User: The target is a recombinase from Rhodobacterales, possibly just one domain of it: MTFLARLKGPMGQKVGNGKTRRDHKTADEKRHMQAVAHLPCLVCGCWPVEVHHEGKPRSNMRLLPLCPRHHRREFGPGAYHYSPRAFYAAHGSSEELLARVDRMIAQNDDQILGDWF

The starting design is a 64-residue minibinder: QNMFQRLMRFINFLFRLFPLDDDDVMDEATEIARRAAEEAGGDEAKFRQGMQEILEFIIKKAQQ

The two are predicted to dock like this:
């Protein structure tokens, strides 16, 4: 997990400027990104995935799990960055995909709770 | 789904539940998950032992 935990933050300046809520990555956002990073790819169900920031304005709460094949432009047709329009046409709108991610997280939480009983 | 992925989802659930956001704790929990998944080798009883080990580790860290 260290990789994703470091994807942002520090670029060098210690934004530990004393105001934790002052900058982007709140604790809740960091946890959300970590949760999304361990979901399977929205398209093919494969793991590992990359975390794609969906839509504008950019938000750490609007994230999609996509494996490299379905995320990176260099993999051609089917990849989000190859043709976002084709991606949405095949898999659903921005908001539909984000809602699907929220449901995937909720389903995982339910499964974990069920496993403990 | 493979057992490592399941253990990582469990860790992320616990980090949201407590909550925690300590990167060093996450790194150590991840290494426990990697070893536990390897040792379990598909055995669900050993997998549950791994879950218990992770939970005990997280509880200890949350108390600090």
């Amino acid at each position: 997990m260290t990789f994703l935990a470091r994807l942002k933050g520090p670029m060098g300046q210690k934004v530990g400027n004393g105001k934790t809520r002052r900058d982007h990555k709140t604790a809740d956002e960091k946890r959300h990104m970590q949760a999304v990073a361990h979901l399977p790819c929205l398209v093919c169900g494969c793991w590992p995935v990359e975390v794609h920031h969906e839509g504008k304005p950019r938000s750490n709460m609007r994230l999609l799990p996509l494996c490299p094949r379905h995320h990176r432009r260099e993999f051609g047709p089917g990849a989000y960055h190859y043709s976002p329009r084709a991606f949405y046409a095949a898999h659903g709108s921005s908001e539909e995909l984000l809602a699907r991610v929220d449901r995937m997280i909720a389903q995982n939480d339910d499964q974990i709770l069920g496993d403990w009983f | 789904q493979n057992m490592f992925q399941r253990l990582m989802r469990f860790i992320n659930f616990l980090f949201r539940l407590f909550p925690l956001d300590d990167d060093d704790v996450m790194d150590e929990a991840t290494e426990i998950a990697r070893r536990a998944a390897e040792e379990a080798g598909g055995d669900e009883a050993k997998f549950r032992q791994g879950m218990q080990e992770i939970l005990e580790f997280i509880i200890k860290k949350a108390q600090q």

Where do they meet?

Advisor: The binder's first helix lies across a mostly helical target surface that includes Arg31, Gln34, His38, Asp109 and Ile112, with target Trp47 near one end. The following loop reaches target Lys30 and Arg31, and the third helix meets target Asp115 and Trp116. All structures and binding effects here are computed, and only experiments could confirm them. Each round is compared with the parent sequence, the best design so far, and edits carry forward only when they improve on it.

User: What happens with binder Phe15 to Gln and Asp27 to Asn?

Advisor: The variant is predicted to bind much more weakly. In the parent sequence, Phe15 on the first helix only grazes target Arg31, and Asp27 on the second grazes target Thr2. The variant cannot be placed reliably on the target, and such faint contacts do not explain why.

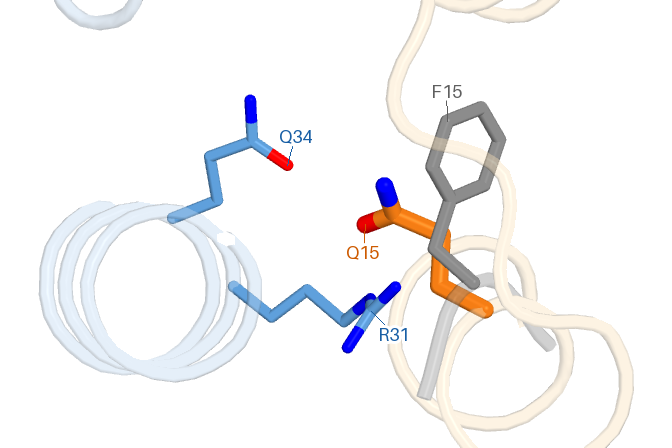
Phe15 to Gln, overlaid on the parent's pose near target Arg31 and Gln34, with the old side chain gray, the new one orange and target residues blue. The close-ups each come from a single predicted structure, whose polar contacts are dashed; the description keeps to bonds found in a majority of the models.

User: And Arg16 to Trp?

Advisor: Predicted binding is far weaker. Binder Arg16, on the first helix, rests against target Arg31 and forms a salt bridge with target Asp109. Tryptophan is bulky and uncharged, so losing that charge pair is a likely cause, though the variant's position is too uncertain to show new contacts.

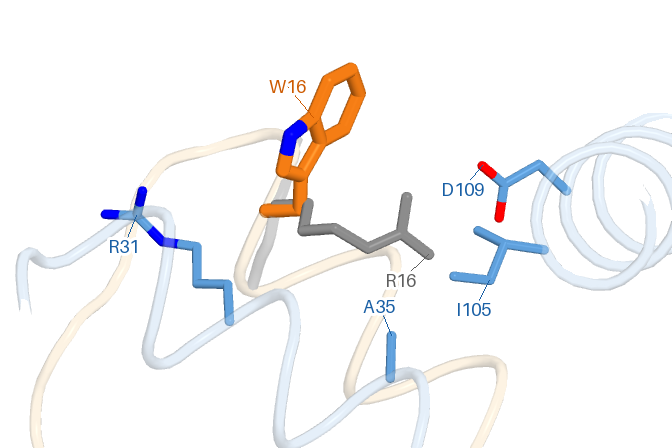
Arg16 to Trp, overlaid on the parent's pose, with target Arg31, Ala35, Ile105 and Asp109.

User: What about Arg6 to Asn, Phe15 to Trp, Leu20 to Trp and Asp27 to Ser together?

Advisor: The set is predicted to be damaging. Binder Arg6, Phe15 and Asp27 only brush the target, while Leu20, in the loop, hydrogen bonds through its backbone to target Arg31. Two large rings might crowd that area, but no dependable arrangement emerges and no single edit can be blamed.

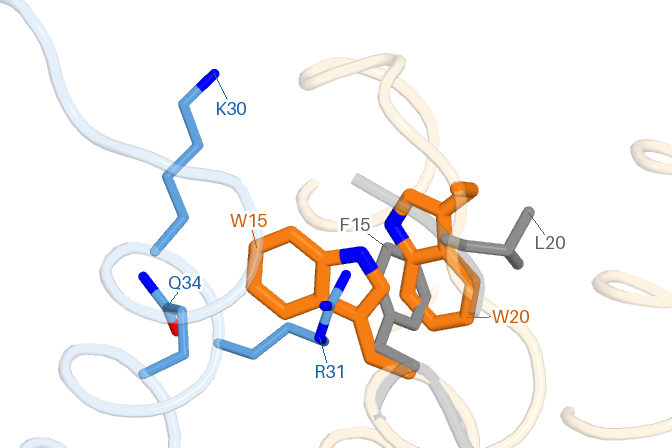
Phe15 to Trp and Leu20 to Trp, with target Lys30, Arg31 and Gln34.

User: How does Asp27 to Glu fare?

Advisor: It is predicted to be neutral, so the parent sequence stays. Glutamate keeps the negative charge but makes no lasting target contact, where aspartate skims target Thr2. Elsewhere, binder Arg9 loses its hydrogen bond to target Asn108, which suggests that bond matters little.

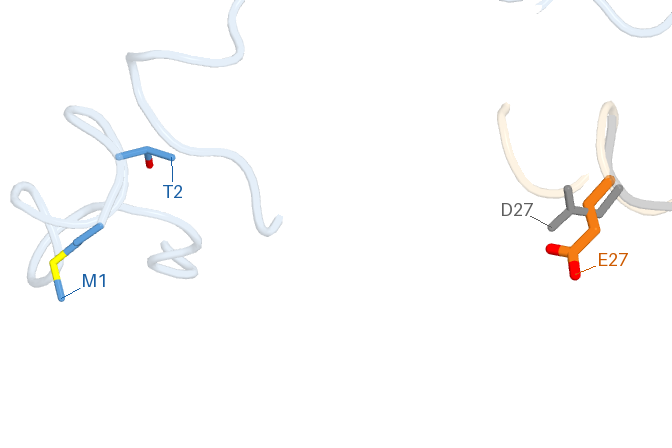
Asp27 to Glu, with target Met1 and Thr2.

User: And Phe15 to Lys?

Advisor: This design is predicted to bind much worse. It has no well-defined position on the target. Lysine could put a positive charge near target Arg31, but uncharged glutamine here also belongs to a much weaker variant. A shared explanation may be that the hydrophobic ring supports the binder's own shape.

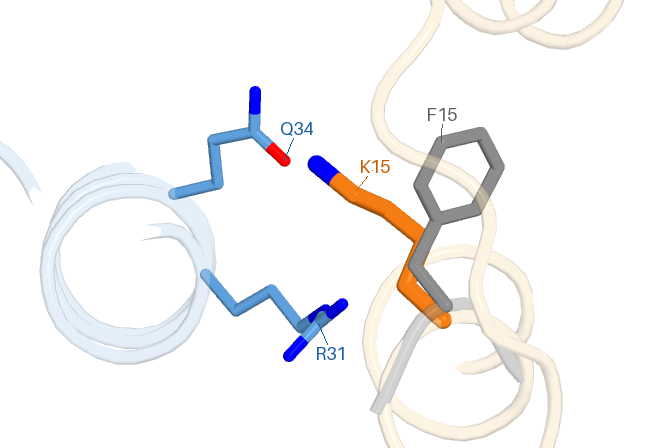
Phe15 to Lys, overlaid on the parent's pose, with target Arg31 and Gln34.

User: What does Met8 to Gln do?

Advisor: Predicted binding is weaker. Binder Met8, on the first helix, lies against the ring of target His38. Glutamine is similar in length but polar, and probably covers the ring less favorably, although the variant's own contacts are uncertain.

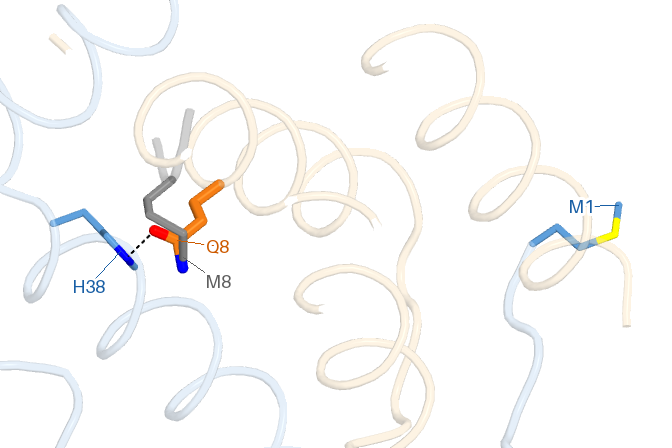
Met8 to Gln, with target Met1 and His38.

User: How about Asn12 to Phe with Phe13 to Trp?

Advisor: The pair is predicted to be strongly deleterious. Binder Asn12 fits against target Gln34 and Ala35, hydrogen bonding to the Gln34 backbone and to His38. Binder Phe13 nestles against target Asp109, Ile112 and Leu113. The edits remove those hydrogen-bonding groups and add bulk mid-helix, and either change might explain why the model finds no convincing fit.

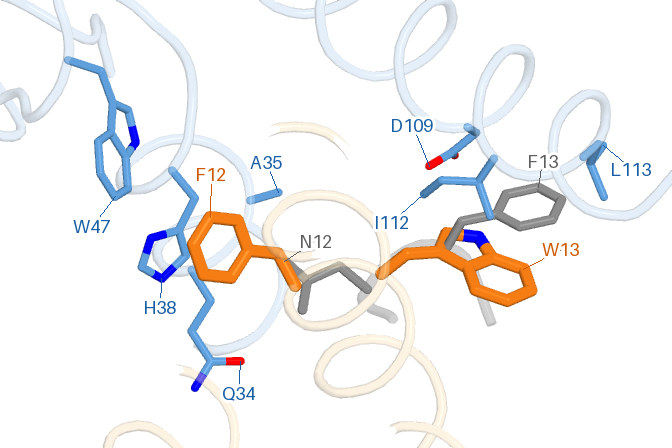
Asn12 to Phe and Phe13 to Trp, with target residues including Gln34, His38, Ile112 and Leu113.

User: What comes of Gln5 to Ile, Arg9 to Asn, Asn12 to Ser and Arg16 to Leu?

Advisor: Together they are predicted to bind far more weakly. All lie on the first helix, where Gln5 touches target Trp47 and Arg9 hydrogen bonds to the target's His38 backbone and Asn108. The hydrogen bonds of Asn12 are also at risk, and leucine cannot keep Arg16's salt bridge. The complex is unresolved, and the effects cannot be separated.

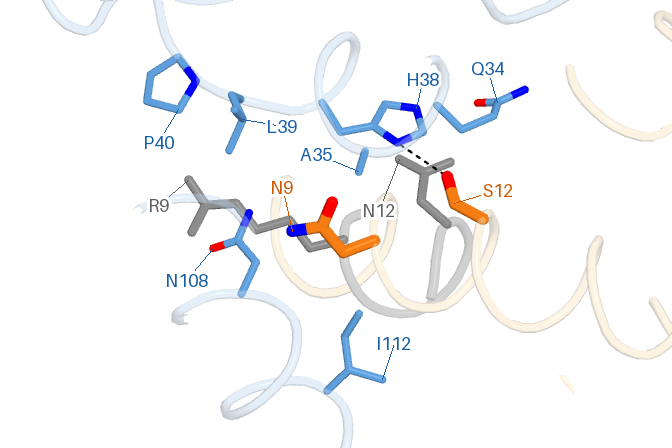
Arg9 to Asn and Asn12 to Ser, with target residues including Gln34, His38 and Asn108.

User: And Arg9 to Tyr, Asn12 to Gln, Phe13 to Gln and Leu20 to Tyr?

Advisor: This combination is predicted to be very damaging. It alters both binder residues that hydrogen bond to target His38, enlarges the loop residue beside target Arg31, and offers target Ile112 and Leu113 a polar amide in place of a hydrophobic ring. Any of these could contribute, as no trustworthy placement emerges.

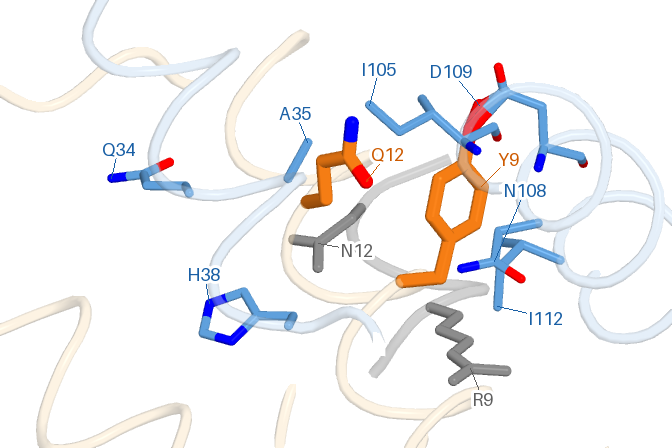
Arg9 to Tyr and Asn12 to Gln, with target residues including Gln34, His38, Asn108 and Asp109.

User: What about Arg9 to Ser with Asn12 to Glu?

Advisor: Predicted binding is much weaker, and the new contacts cannot be read reliably. Serine may be too short to reach the target's His38 backbone as arginine does, while glutamate may be too long for asparagine's place beside target Gln34 and Ala35.

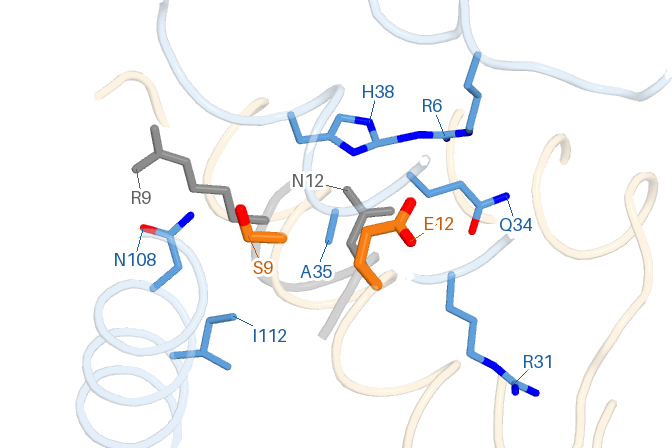
Arg9 to Ser and Asn12 to Glu, with target residues including Gln34, Ala35, His38 and Asn108.

User: How do Phe4 to Ile, Arg9 to Lys, Phe10 to Leu and Arg48 to Leu fare?

Advisor: The variant is predicted to bind far worse. In the parent sequence, Phe4 leans on target Trp47, Phe10 on target Ile112 and Trp116, and Arg48 hydrogen bonds to the target's Asp115 backbone. Smaller aliphatic side chains may cover the tryptophans poorly, leucine's side chain cannot donate a hydrogen bond, and lysine offers fewer than arginine. With the docking uncertain, these remain possibilities.

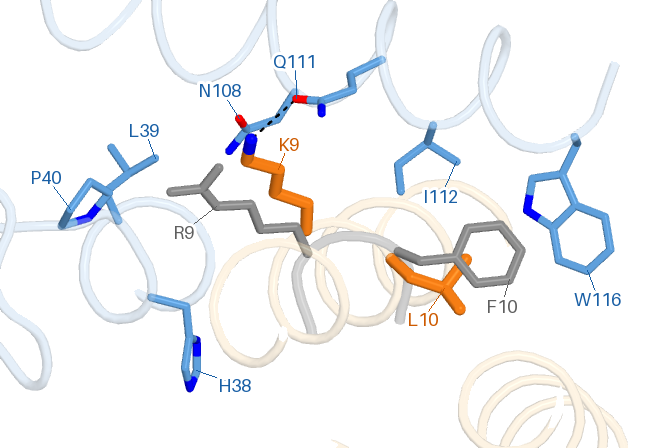
Arg9 to Lys and Phe10 to Leu, with target residues including His38, Asn108, Ile112 and Trp116.

User: And Gln5 to Ala?

Advisor: That edit is predicted to be highly deleterious. Binder Gln5 lies against target Trp47, and alanine's methyl group probably cannot span the gap. The variant has no clear binding position.

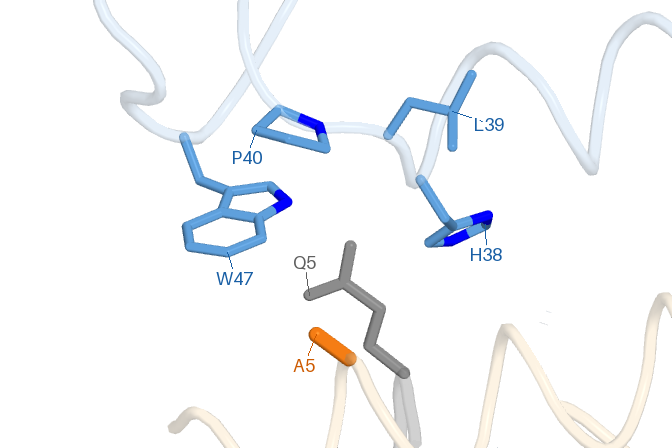
Gln5 to Ala, with target His38, Leu39, Pro40 and Trp47.

User: What happens with Leu20 to Ile and Asp27 to Glu?

Advisor: The pair is predicted to bind much more weakly. Since Asp27 to Glu alone is tolerated, suspicion falls on Ile20. Branching next to the backbone could distort the binder loop that hydrogen bonds to target Arg31, though the model is too unsure of the complex to show this.

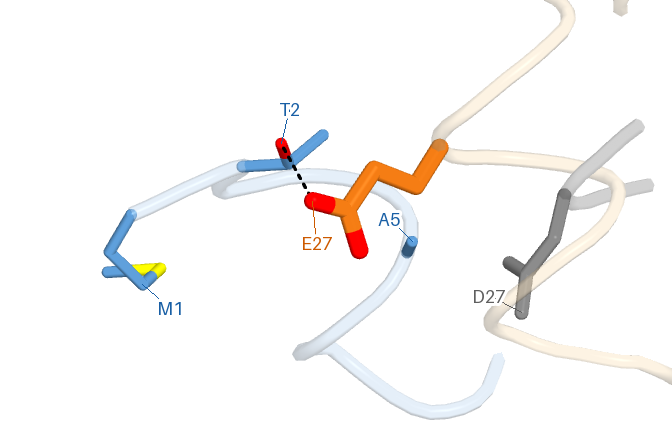
Asp27 to Glu, with target Met1, Thr2 and Ala5.

User: How about Gln1 to Val with Leu55 to Phe?

Advisor: This design is predicted to bind more tightly, and it becomes the parent sequence. Binder position 1 makes no persistent target contact with either residue. On the third helix, Phe55 meets target Trp116 as leucine does, but with a broader, aromatic surface. Binder Arg48 also gains contact with Trp116 and a hydrogen bond to its backbone. A better enclosed tryptophan is a plausible reason, but neither edit is tested alone.

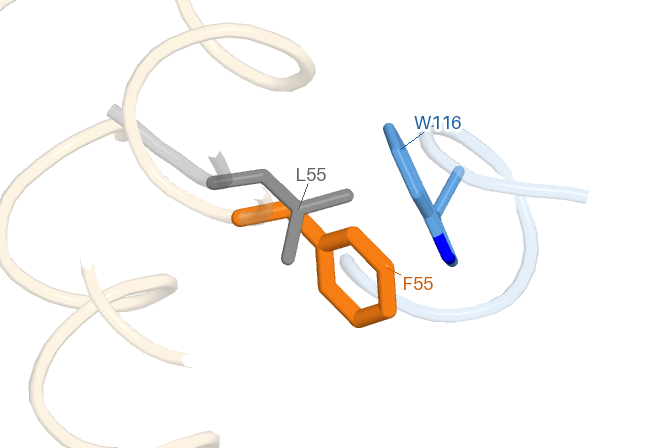
Leu55 to Phe, with target Trp116.

User: What does Arg9 to Gln do?

Advisor: Predicted binding is much stronger, and the edit carries forward. Binder Gln9 keeps the hydrogen bond to the target's His38 backbone and gives up arginine's contacts with target Asn108. The contacts alone do not explain the gain. Perhaps a neutral amide of this length reaches the backbone without having to bury a charge. Asn, Tyr, Ser and Lys appear here only alongside other edits, so they offer no clean comparison.

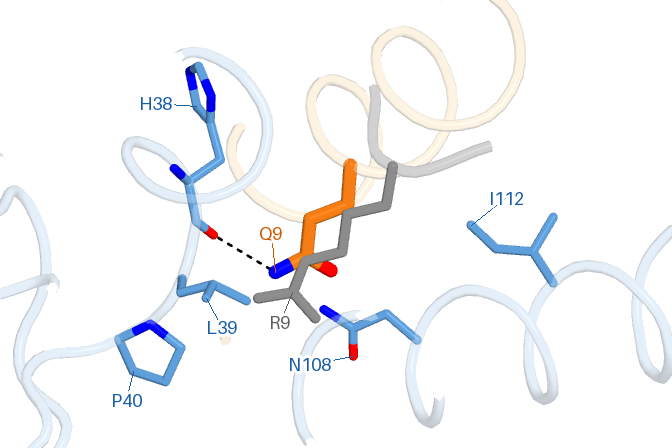
Arg9 to Gln, with target His38, Leu39, Pro40, Asn108 and Ile112.

User: And Arg48 to Ile?

Advisor: It is predicted to be severely damaging. Binder Arg48 hydrogen bonds to the target's Asp115 backbone, whereas the short, nonpolar isoleucine holds no stable target contact. Farther away, binder Phe4 loses its contact with target Trp47, and binder Gln5 and Asn12 lose hydrogen bonds to target His38. This suggests Arg48 helps seat the whole binder.

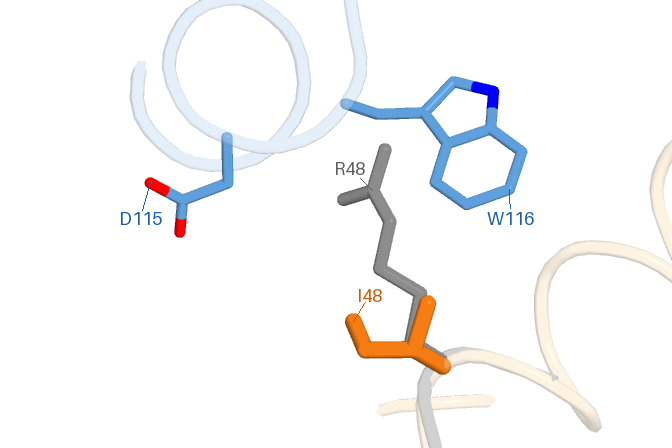
Arg48 to Ile, with target Asp115 and Trp116.

User: What about Asn12 to Asp, Pro19 to Arg, Leu20 to Met and Glu38 to Ala?

Advisor: The set is predicted to be advantageous, and all four edits are kept. Binder Asp12 loses the hydrogen bond to the target's Gln34 backbone, but stays against Gln34 and Ala35 and now both touches and hydrogen bonds to His38. In the loop, Arg19 replaces proline's contact with target Arg31 by a backbone hydrogen bond, and Met20 keeps leucine's. Binder Asp21 trades a salt bridge with target Lys30 for a backbone hydrogen bond. Binder position 38, on the second helix, stays clear of the target. The loop may settle better, but no edit can be credited individually.

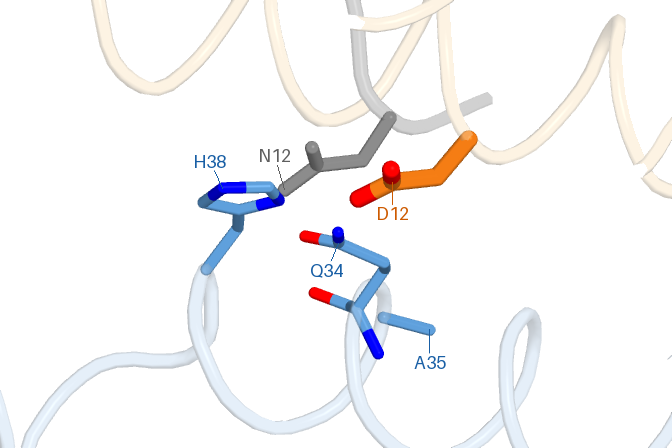
Asn12 to Asp, with target Gln34, Ala35 and His38.

User: Which design is best overall?

Advisor: The one carrying Val1, Gln9, Asp12, Arg19, Met20, Ala38 and Phe55. It is predicted to bind far better than the starting design, with a confidently modelled interface.

Its sequence is: VNMFQRLMQFIDFLFRLFRMDDDDVMDEATEIARRAAAEAGGDEAKFRQGMQEIFEFIIKKAQQ

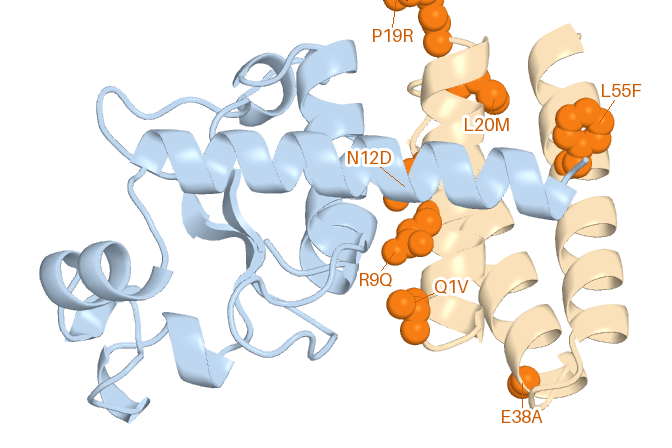
The whole final complex, with the target pale blue, the binder pale orange and side chains that differ from the start as orange spheres.

User: So what does this target want from a binder?

Advisor: The predictions favor a first helix that surrounds target His38 with glutamines at positions 5 and 9 for backbone hydrogen bonds, methionine at 8, and a compact Asp or Asn at 12. Gln9 is the clearest single gain. Aromatic residues cover the hydrophobic patches: binder Phe4 at target Trp47, Phe10 and Phe13 around target Ile112, and Phe55 at target Trp116, though these are only edited in combination. Binder Arg16 pairs with target Asp109, Arg48 grips the target backbone at Asp115 and Trp116, and the binder loop offers its backbone to target Lys30 and Arg31.

The predictions argue against hydrophobic replacements for Arg16 or Arg48, alanine at 5, glutamine at 8, lysine at 15 and probably isoleucine at 20. They also suggest caution with lightly touching residues, since changing binder Phe15 can be costly despite its faint contact in the starting design.